Biochemist: The site on this GrlR family regulatory protein from Pantoea is mostly β-strand, with greasy side chains lying among polar and charged ones. How can a helical minibinder of 75 residues cover the first kind without stranding the second?

The target sequence is: MKDGLYVANFQSNNKGLGSGTVLVRNDAINGGDYAYYYQGRVLGAELRLRVKQYNRNALSIFGPLNDFHLILSINEHESNGYFLEGYVEEHPSFHLQVIAKKVSEIIV

The starting binder is: SSAKYLQEYIDGVRESIENGELTEKQAKEHIRMLISFIKDLKNPEDKAKLKAQLRELMEDNGFADMIDELDEEVN

Modelled complex:
Amino acid sequence: MKDGLYVANFQSNNKGLGSGTVLVRNDAINGGDYAYYYQGRVLGAELRLRVKQYNRNALSIFGPLNDFHLILSINEHESNGYFLEGYVEEHPSFHLQVIAKKVSEIIV
Amino acid sequence: SSAKYLQEYIDGVRESIENGELTEKQAKEHIRMLISFIKDLKNPEDKAKLKAQLRELMEDNGFADMIDELDEEVN
Repeated sequence: MKDGLYVANFQSNNKGLGSGTVLVRNDAINGGDYAYYYQGRVLGAELRLRVKQYNRNALSIFGPLNDFHLILSINEHESNGYFLEGYVEEHPSFHLQVIAKKVSEIIV
Repeated sequence: SSAKYLQEYIDGVRESIENGELTEKQAKEHIRMLISFIKDLKNPEDKAKLKAQLRELMEDNGFADMIDELDEEVN
């Protein structure tokens, strides 16, 4: 994935939709939303992302899941966008689709 | 293919809206992201087809107030 600041929208086959913000730098991913933070790395065309709940008072699109991993394939959408799709590693029947768009360069 | 992925994503958003799973604000956020992705499609047939599908979603679910935004961004 190209370096940048991204907005991501996501949906699951378990009736959930959400959005979050991520930073991509040198194939490292760091981000979060109002309920979870995300940390991982891009390895080739694949992303493995730890997702950890930090806000127990927020509604969760992941149901009871509070510390898990996403395995996502990465597909480019034109110049500034990506489609990601995959599953929760610990519950492989839990599928997720993500659309992500670069909104800015990273400030260093 | 970008068009196939985007078609599948739109179908999922429509289902979530119809099932009452989103607030109005959340639905608008997803619609704006979809407008942005449709705008960037290079194939004009795919762009026109997906624009029409998103318009139908918006009209059917009470987001007609955003049609001007769709038409301004996607030509």

Structural biologist: Every structure and outcome here is computed, and none is measured. Each trial is compared with the best design so far, which I call the parent sequence. Changes are always to the binder, and I mark the target's residues as such.

Biochemist: The first trial pairs E8Y with E21P. E8, in helix 1, lies near the like charge of target E85, and E21, in a loop, rests against target K15. Is this variant predicted to be the better binder?

Structural biologist: No, it is predicted to be far worse, with no reliable placement on the target. Proline may distort the loop, but the two changes can't be separated.

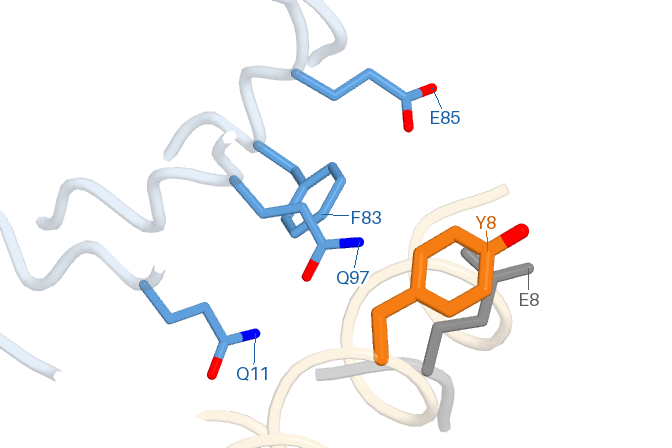
E8Y near target Q11, F83, E85 and Q97, with the old side chain gray, the new one orange and target residues blue. The close-ups each come from a single predicted structure, whose polar contacts are dashed; some don't hold up in repeat predictions, and the text doesn't count them.

Biochemist: I only have budget for improvements. Does E8F with E15D qualify? E8 still sits near target E85, and E15, also in helix 1, has no lasting contact.

Structural biologist: It qualifies: predicted binding goes up, and this becomes the parent sequence. F8 lies against target Q11, S12 and Q97, with a backbone hydrogen bond to Q11, while D15 forms a salt bridge with target K15. Relieving repulsion, covering more surface and pairing charges could all contribute.

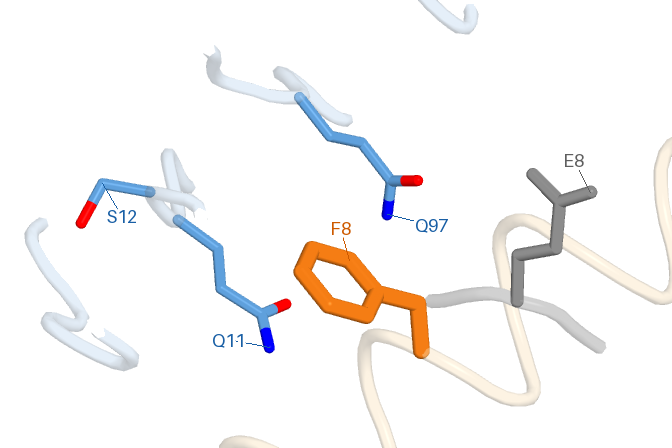
E8F with target Q11, S12 and Q97.

Biochemist: D40, in helix 2, touches target H77 and E78 and hydrogen-bonds to target S79. Is D40N favourable?

Structural biologist: It is predicted to be strongly unfavourable, and no dependable pose emerges. Asparagine keeps the size but drops the charge, so the carboxylate seems to matter, even beside an acidic target residue.

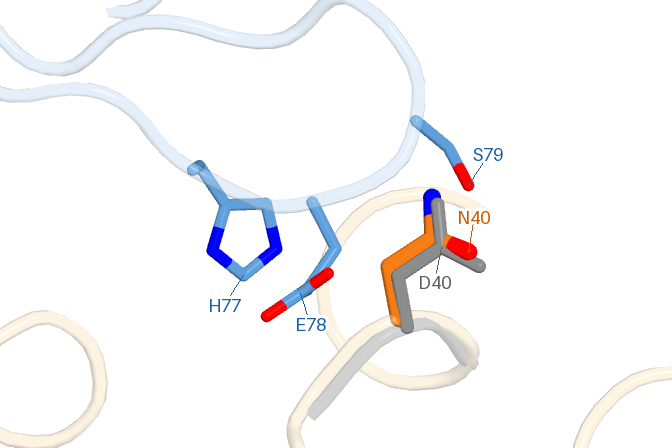
D40N laid onto the parent's pose, with target H77, E78 and S79.

Biochemist: Next come Y5K, Y9F, K25A and H30R. In helix 1, Y5 hydrogen-bonds to target N75, E85 and Q97 and touches target F83, while Y9 hydrogen-bonds to target N9 and touches target L17 and I99. In helix 2, K25 has no stable contact, and H30 hydrogen-bonds to target N9 and touches target L17. Is the set enhancing, neutral or detrimental?

Structural biologist: Enhancing, by prediction, so all four carry forward. K5 lies on target F83 and forms a salt bridge with target E85. F9 nestles among target F10, Q11, Q97, V98 and I99. R30 touches target N9 and L17, and A25 stays clear. A complementary charge and a wholly nonpolar ring plausibly suit these strands, though no single change can take the credit.

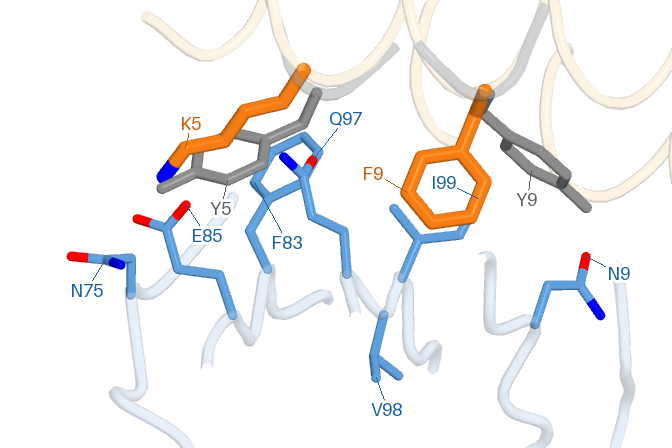
Y9F and Y5K with target N9, N75, F83, E85, Q97, V98 and I99.

Biochemist: M33, in helix 2, lies across target V7, A8, N9, I99 and K101. With M33Y, is binding predicted to drop?

Structural biologist: Yes, sharply. Y33 hydrogen-bonds to the backbone of target V7 and I99 but loses target A8 and K101, and binder S36 and F37 lose contacts too. A rigid ring probably fits less well than flexible methionine.

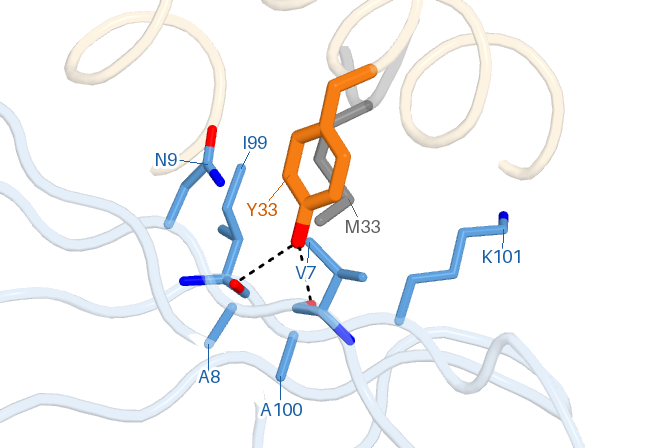
M33Y with target V7, A8, N9, I99, A100 and K101.

Biochemist: Take K5L, R30E, L34I and L41E. K5 pairs with target E85, and R30 touches target N9 and L17. L34, in helix 2, grazes target I99, and loop residue L41 grazes target H77. Is this a better predicted binder?

Structural biologist: No, a far worse one, without a settled pose. Losing the salt bridge and reversing the charge at position 30 are plausible causes, though neither is isolated.

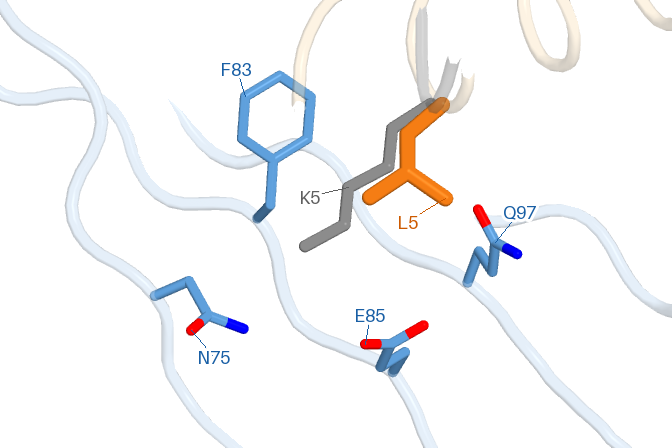
K5L laid onto the parent's pose, with target N75, F83, E85 and Q97.

Biochemist: Would K5E, L6A, F8L and R30K earn a place in my budget? K5 and L6 both lie on target F83, F8 on target Q11 and Q97, and R30 on target N9 and L17.

Structural biologist: They wouldn't: predicted binding falls steeply, and the placement is uncertain. E5 would face the like charge of target E85, and the smaller residues at 6 and 8 would cover less surface. R30K can't be judged separately.

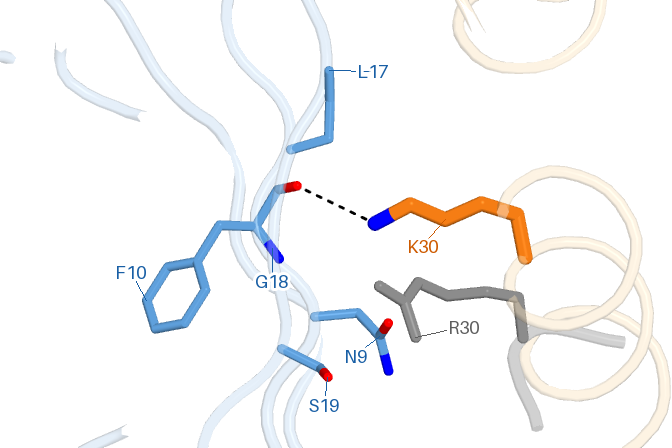
R30K with target N9, F10, L17, G18 and S19.

Biochemist: F37, in helix 2, sits among target H77, G81, F83, I99 and A100, with a backbone hydrogen bond to H77. Is F37W favourable?

Structural biologist: The prediction is very unfavourable, with no convincing pose. Tryptophan may be too bulky for the space that phenylalanine fills.

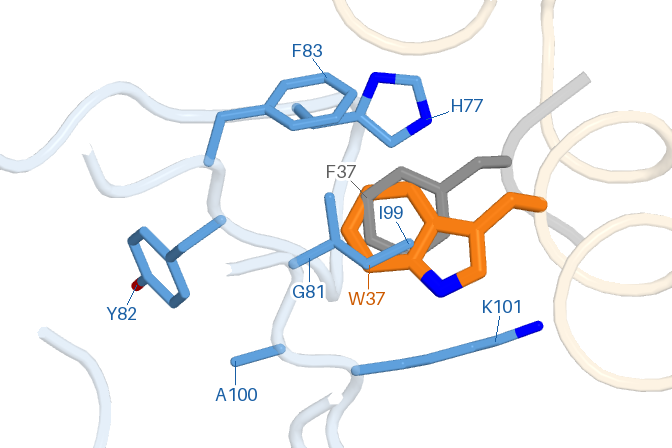
F37W with target H77, G81, Y82, F83, I99, A100 and K101.

Biochemist: V13, in helix 1, only brushes target Q11 and L17. How would you classify V13A?

Structural biologist: Neutral in the prediction, so the parent sequence stays. A13 brushes the same residues, suggesting that valine's extra carbons add little.

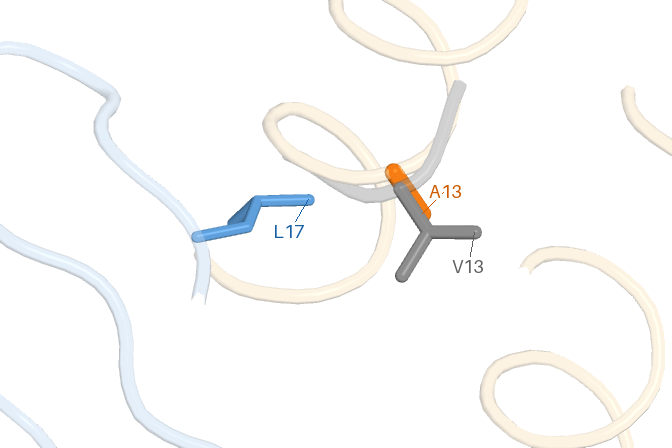
V13A with target L17.

Biochemist: Suppose V13S and D40L come together. V13 has those light contacts, and D40 rests on target H77 and E78. Does predicted binding drop?

Structural biologist: Yes, by a lot, although both new residues keep those neighbours and R30 gains hydrogen bonds. The contacts don't explain it. Given D40N and V13A, I suspect the lost carboxylate, but serine may contribute.

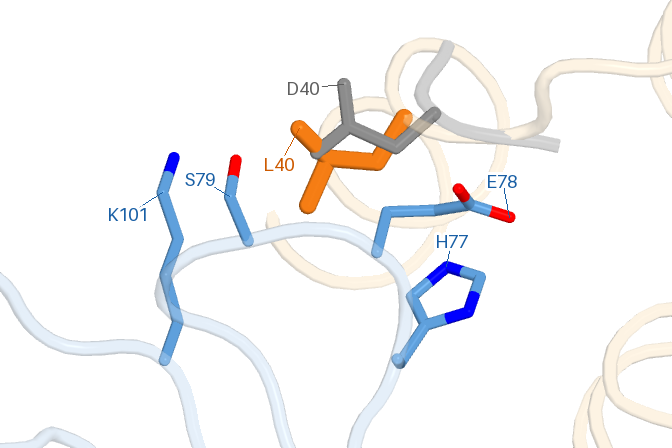
D40L with target H77, E78, S79 and K101.

Biochemist: Now S2L, G12N, M33Y and F37Y. In helix 1, S2 touches target F83, and G12 skims target Q11 and L17. M33 and F37 both lean on target I99 and its neighbours. Is this predicted to bind better?

Structural biologist: No, far worse, and it finds no clear pose. M33Y is already costly alone, so we learn little about the other changes.

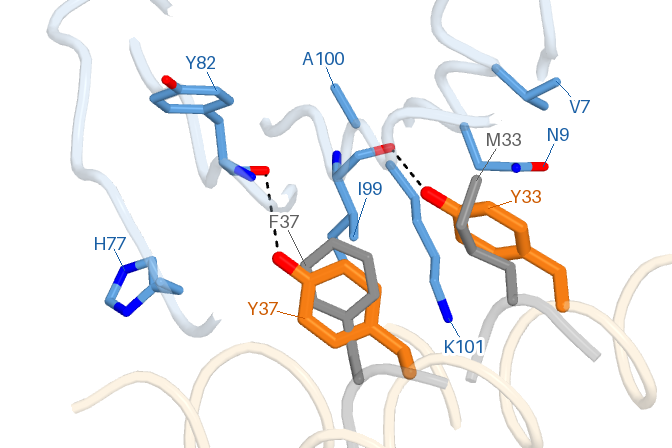
F37Y and M33Y with target V7, N9, H77, Y82, I99, A100 and K101.

Biochemist: Does F37T qualify as an improvement? It replaces the ring between target H77, G81, F83, I99 and A100.

Structural biologist: It doesn't: predicted binding goes far down. T37 keeps target H77 and F83 but no longer reaches the others, and binder S2 and L6 lose target F83. With tryptophan also faring badly, this space seems to need something close to phenylalanine's size and shape.

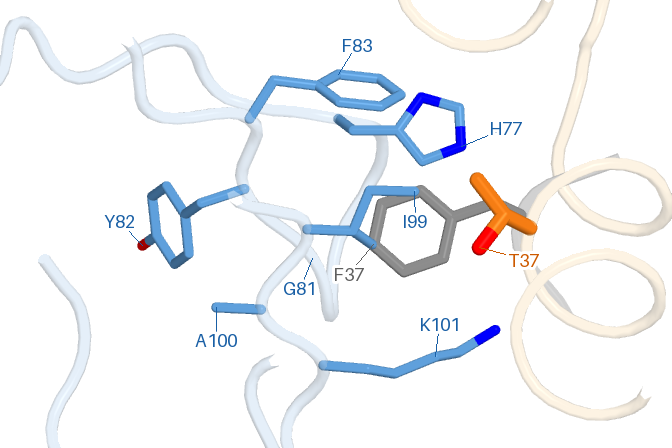
F37T with target H77, G81, Y82, F83, I99, A100 and K101.

Biochemist: E29, in helix 2, makes only glancing contact with target V7 and S19. Is E29V favourable?

Structural biologist: It is predicted to be markedly unfavourable. V29 has no persistent contact, but so small a loss hardly explains the result. Valine's poorer fit in helices, or the lost charge, might matter.

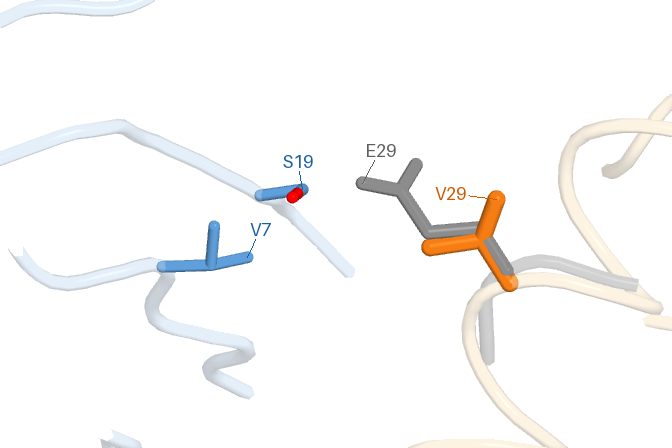
E29V with target V7 and S19.

Biochemist: Classify D15N, S16E, F37I and D40L. In helix 1, D15 lightly touches target K15, and S16 target L17. F37 fills its space by target F83 and I99, and D40 meets target H77 and E78.

Structural biologist: Strongly detrimental, by prediction, with no trustworthy pose. That fits the other replacements of F37 and D40, though the blame can't be divided.

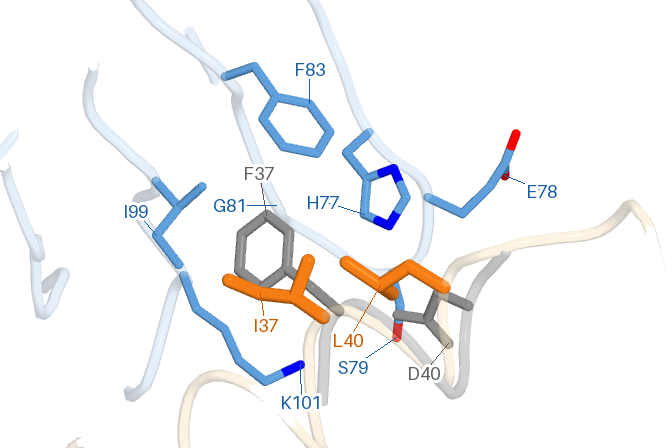
F37I and D40L laid onto the parent's pose, with target H77, E78, S79, G81, F83, I99 and K101.

Biochemist: Assume S16G alone, where serine just grazes target L17. Is binding predicted to drop?

Structural biologist: No, it is predicted to rise, making this the parent sequence. G16 still grazes target L17, and R30 gains a hydrogen bond to the backbone of target G18. That bond also appears in variants that don't improve, so the contacts leave the gain unexplained.

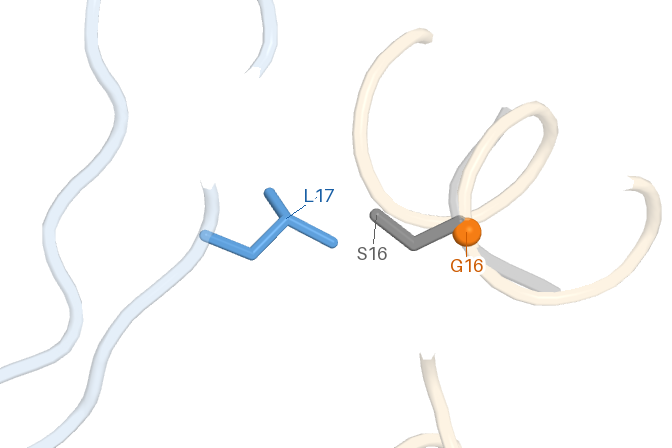
S16G with target L17.

Biochemist: Consider K5E, L6F, F9M and L22A. K5 pairs with target E85, L6 touches target F83, F9 spans the strands around target Q11 and I99, and loop residue L22 touches target L17. Is this the better predicted binder?

Structural biologist: No, it is far worse, with no secure placement. K5E again sets acid against acid, and the changes at 9 and 22 may weaken the packing, but their effects are entangled.

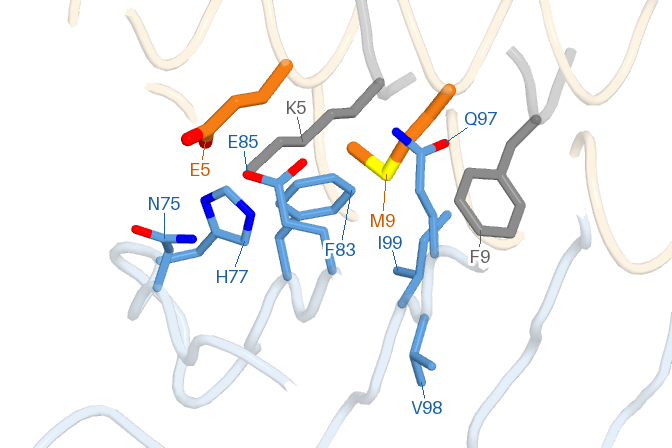
F9M and K5E with target N75, H77, F83, E85, Q97, V98 and I99.

Biochemist: Which design is best overall?

Structural biologist: The one carrying Y5K, E8F, Y9F, E15D, S16G, K25A and H30R. It is predicted to bind far better than the start, with a confidently modelled interface.

Its sequence is: SSAKKLQFFIDGVRDGIENGELTEAQAKERIRMLISFIKDLKNPEDKAKLKAQLRELMEDNGFADMIDELDEEVN

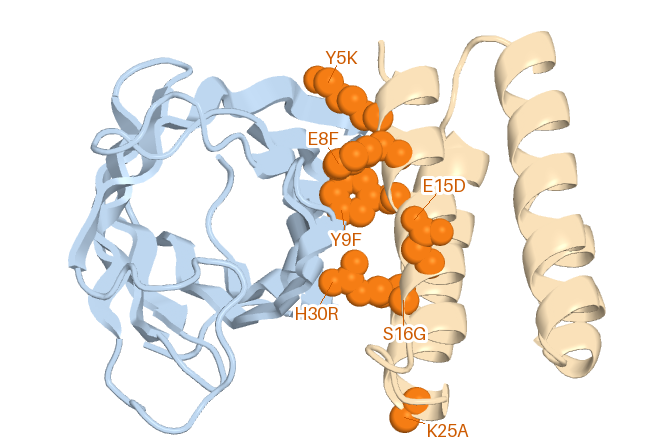
The whole final complex, with the target pale blue, the binder pale orange and side chains that differ from the start as orange spheres.

Biochemist: So what does this target want from a binder?

Structural biologist: The predictions favour nonpolar cover for the strands around target F83 and I99: phenylalanine at binder position 37 and flexible methionine at 33, supported by L6, F8 and F9. Around that they favour polar partners, with K5 for target E85, D15 for target K15, and R30 for target N9, G18 and S19. The evidence for those and for F8 and F9 comes only from grouped changes.

They also favour keeping the acids at 29 and 40 and having glycine at 16, while position 13 tolerates alanine. Avoid a much larger or smaller residue at 37, tyrosine at 33, a neutral residue at 40 and, probably, an acid facing target E85. Extra hydrogen bonds alone are no guarantee of better predicted binding.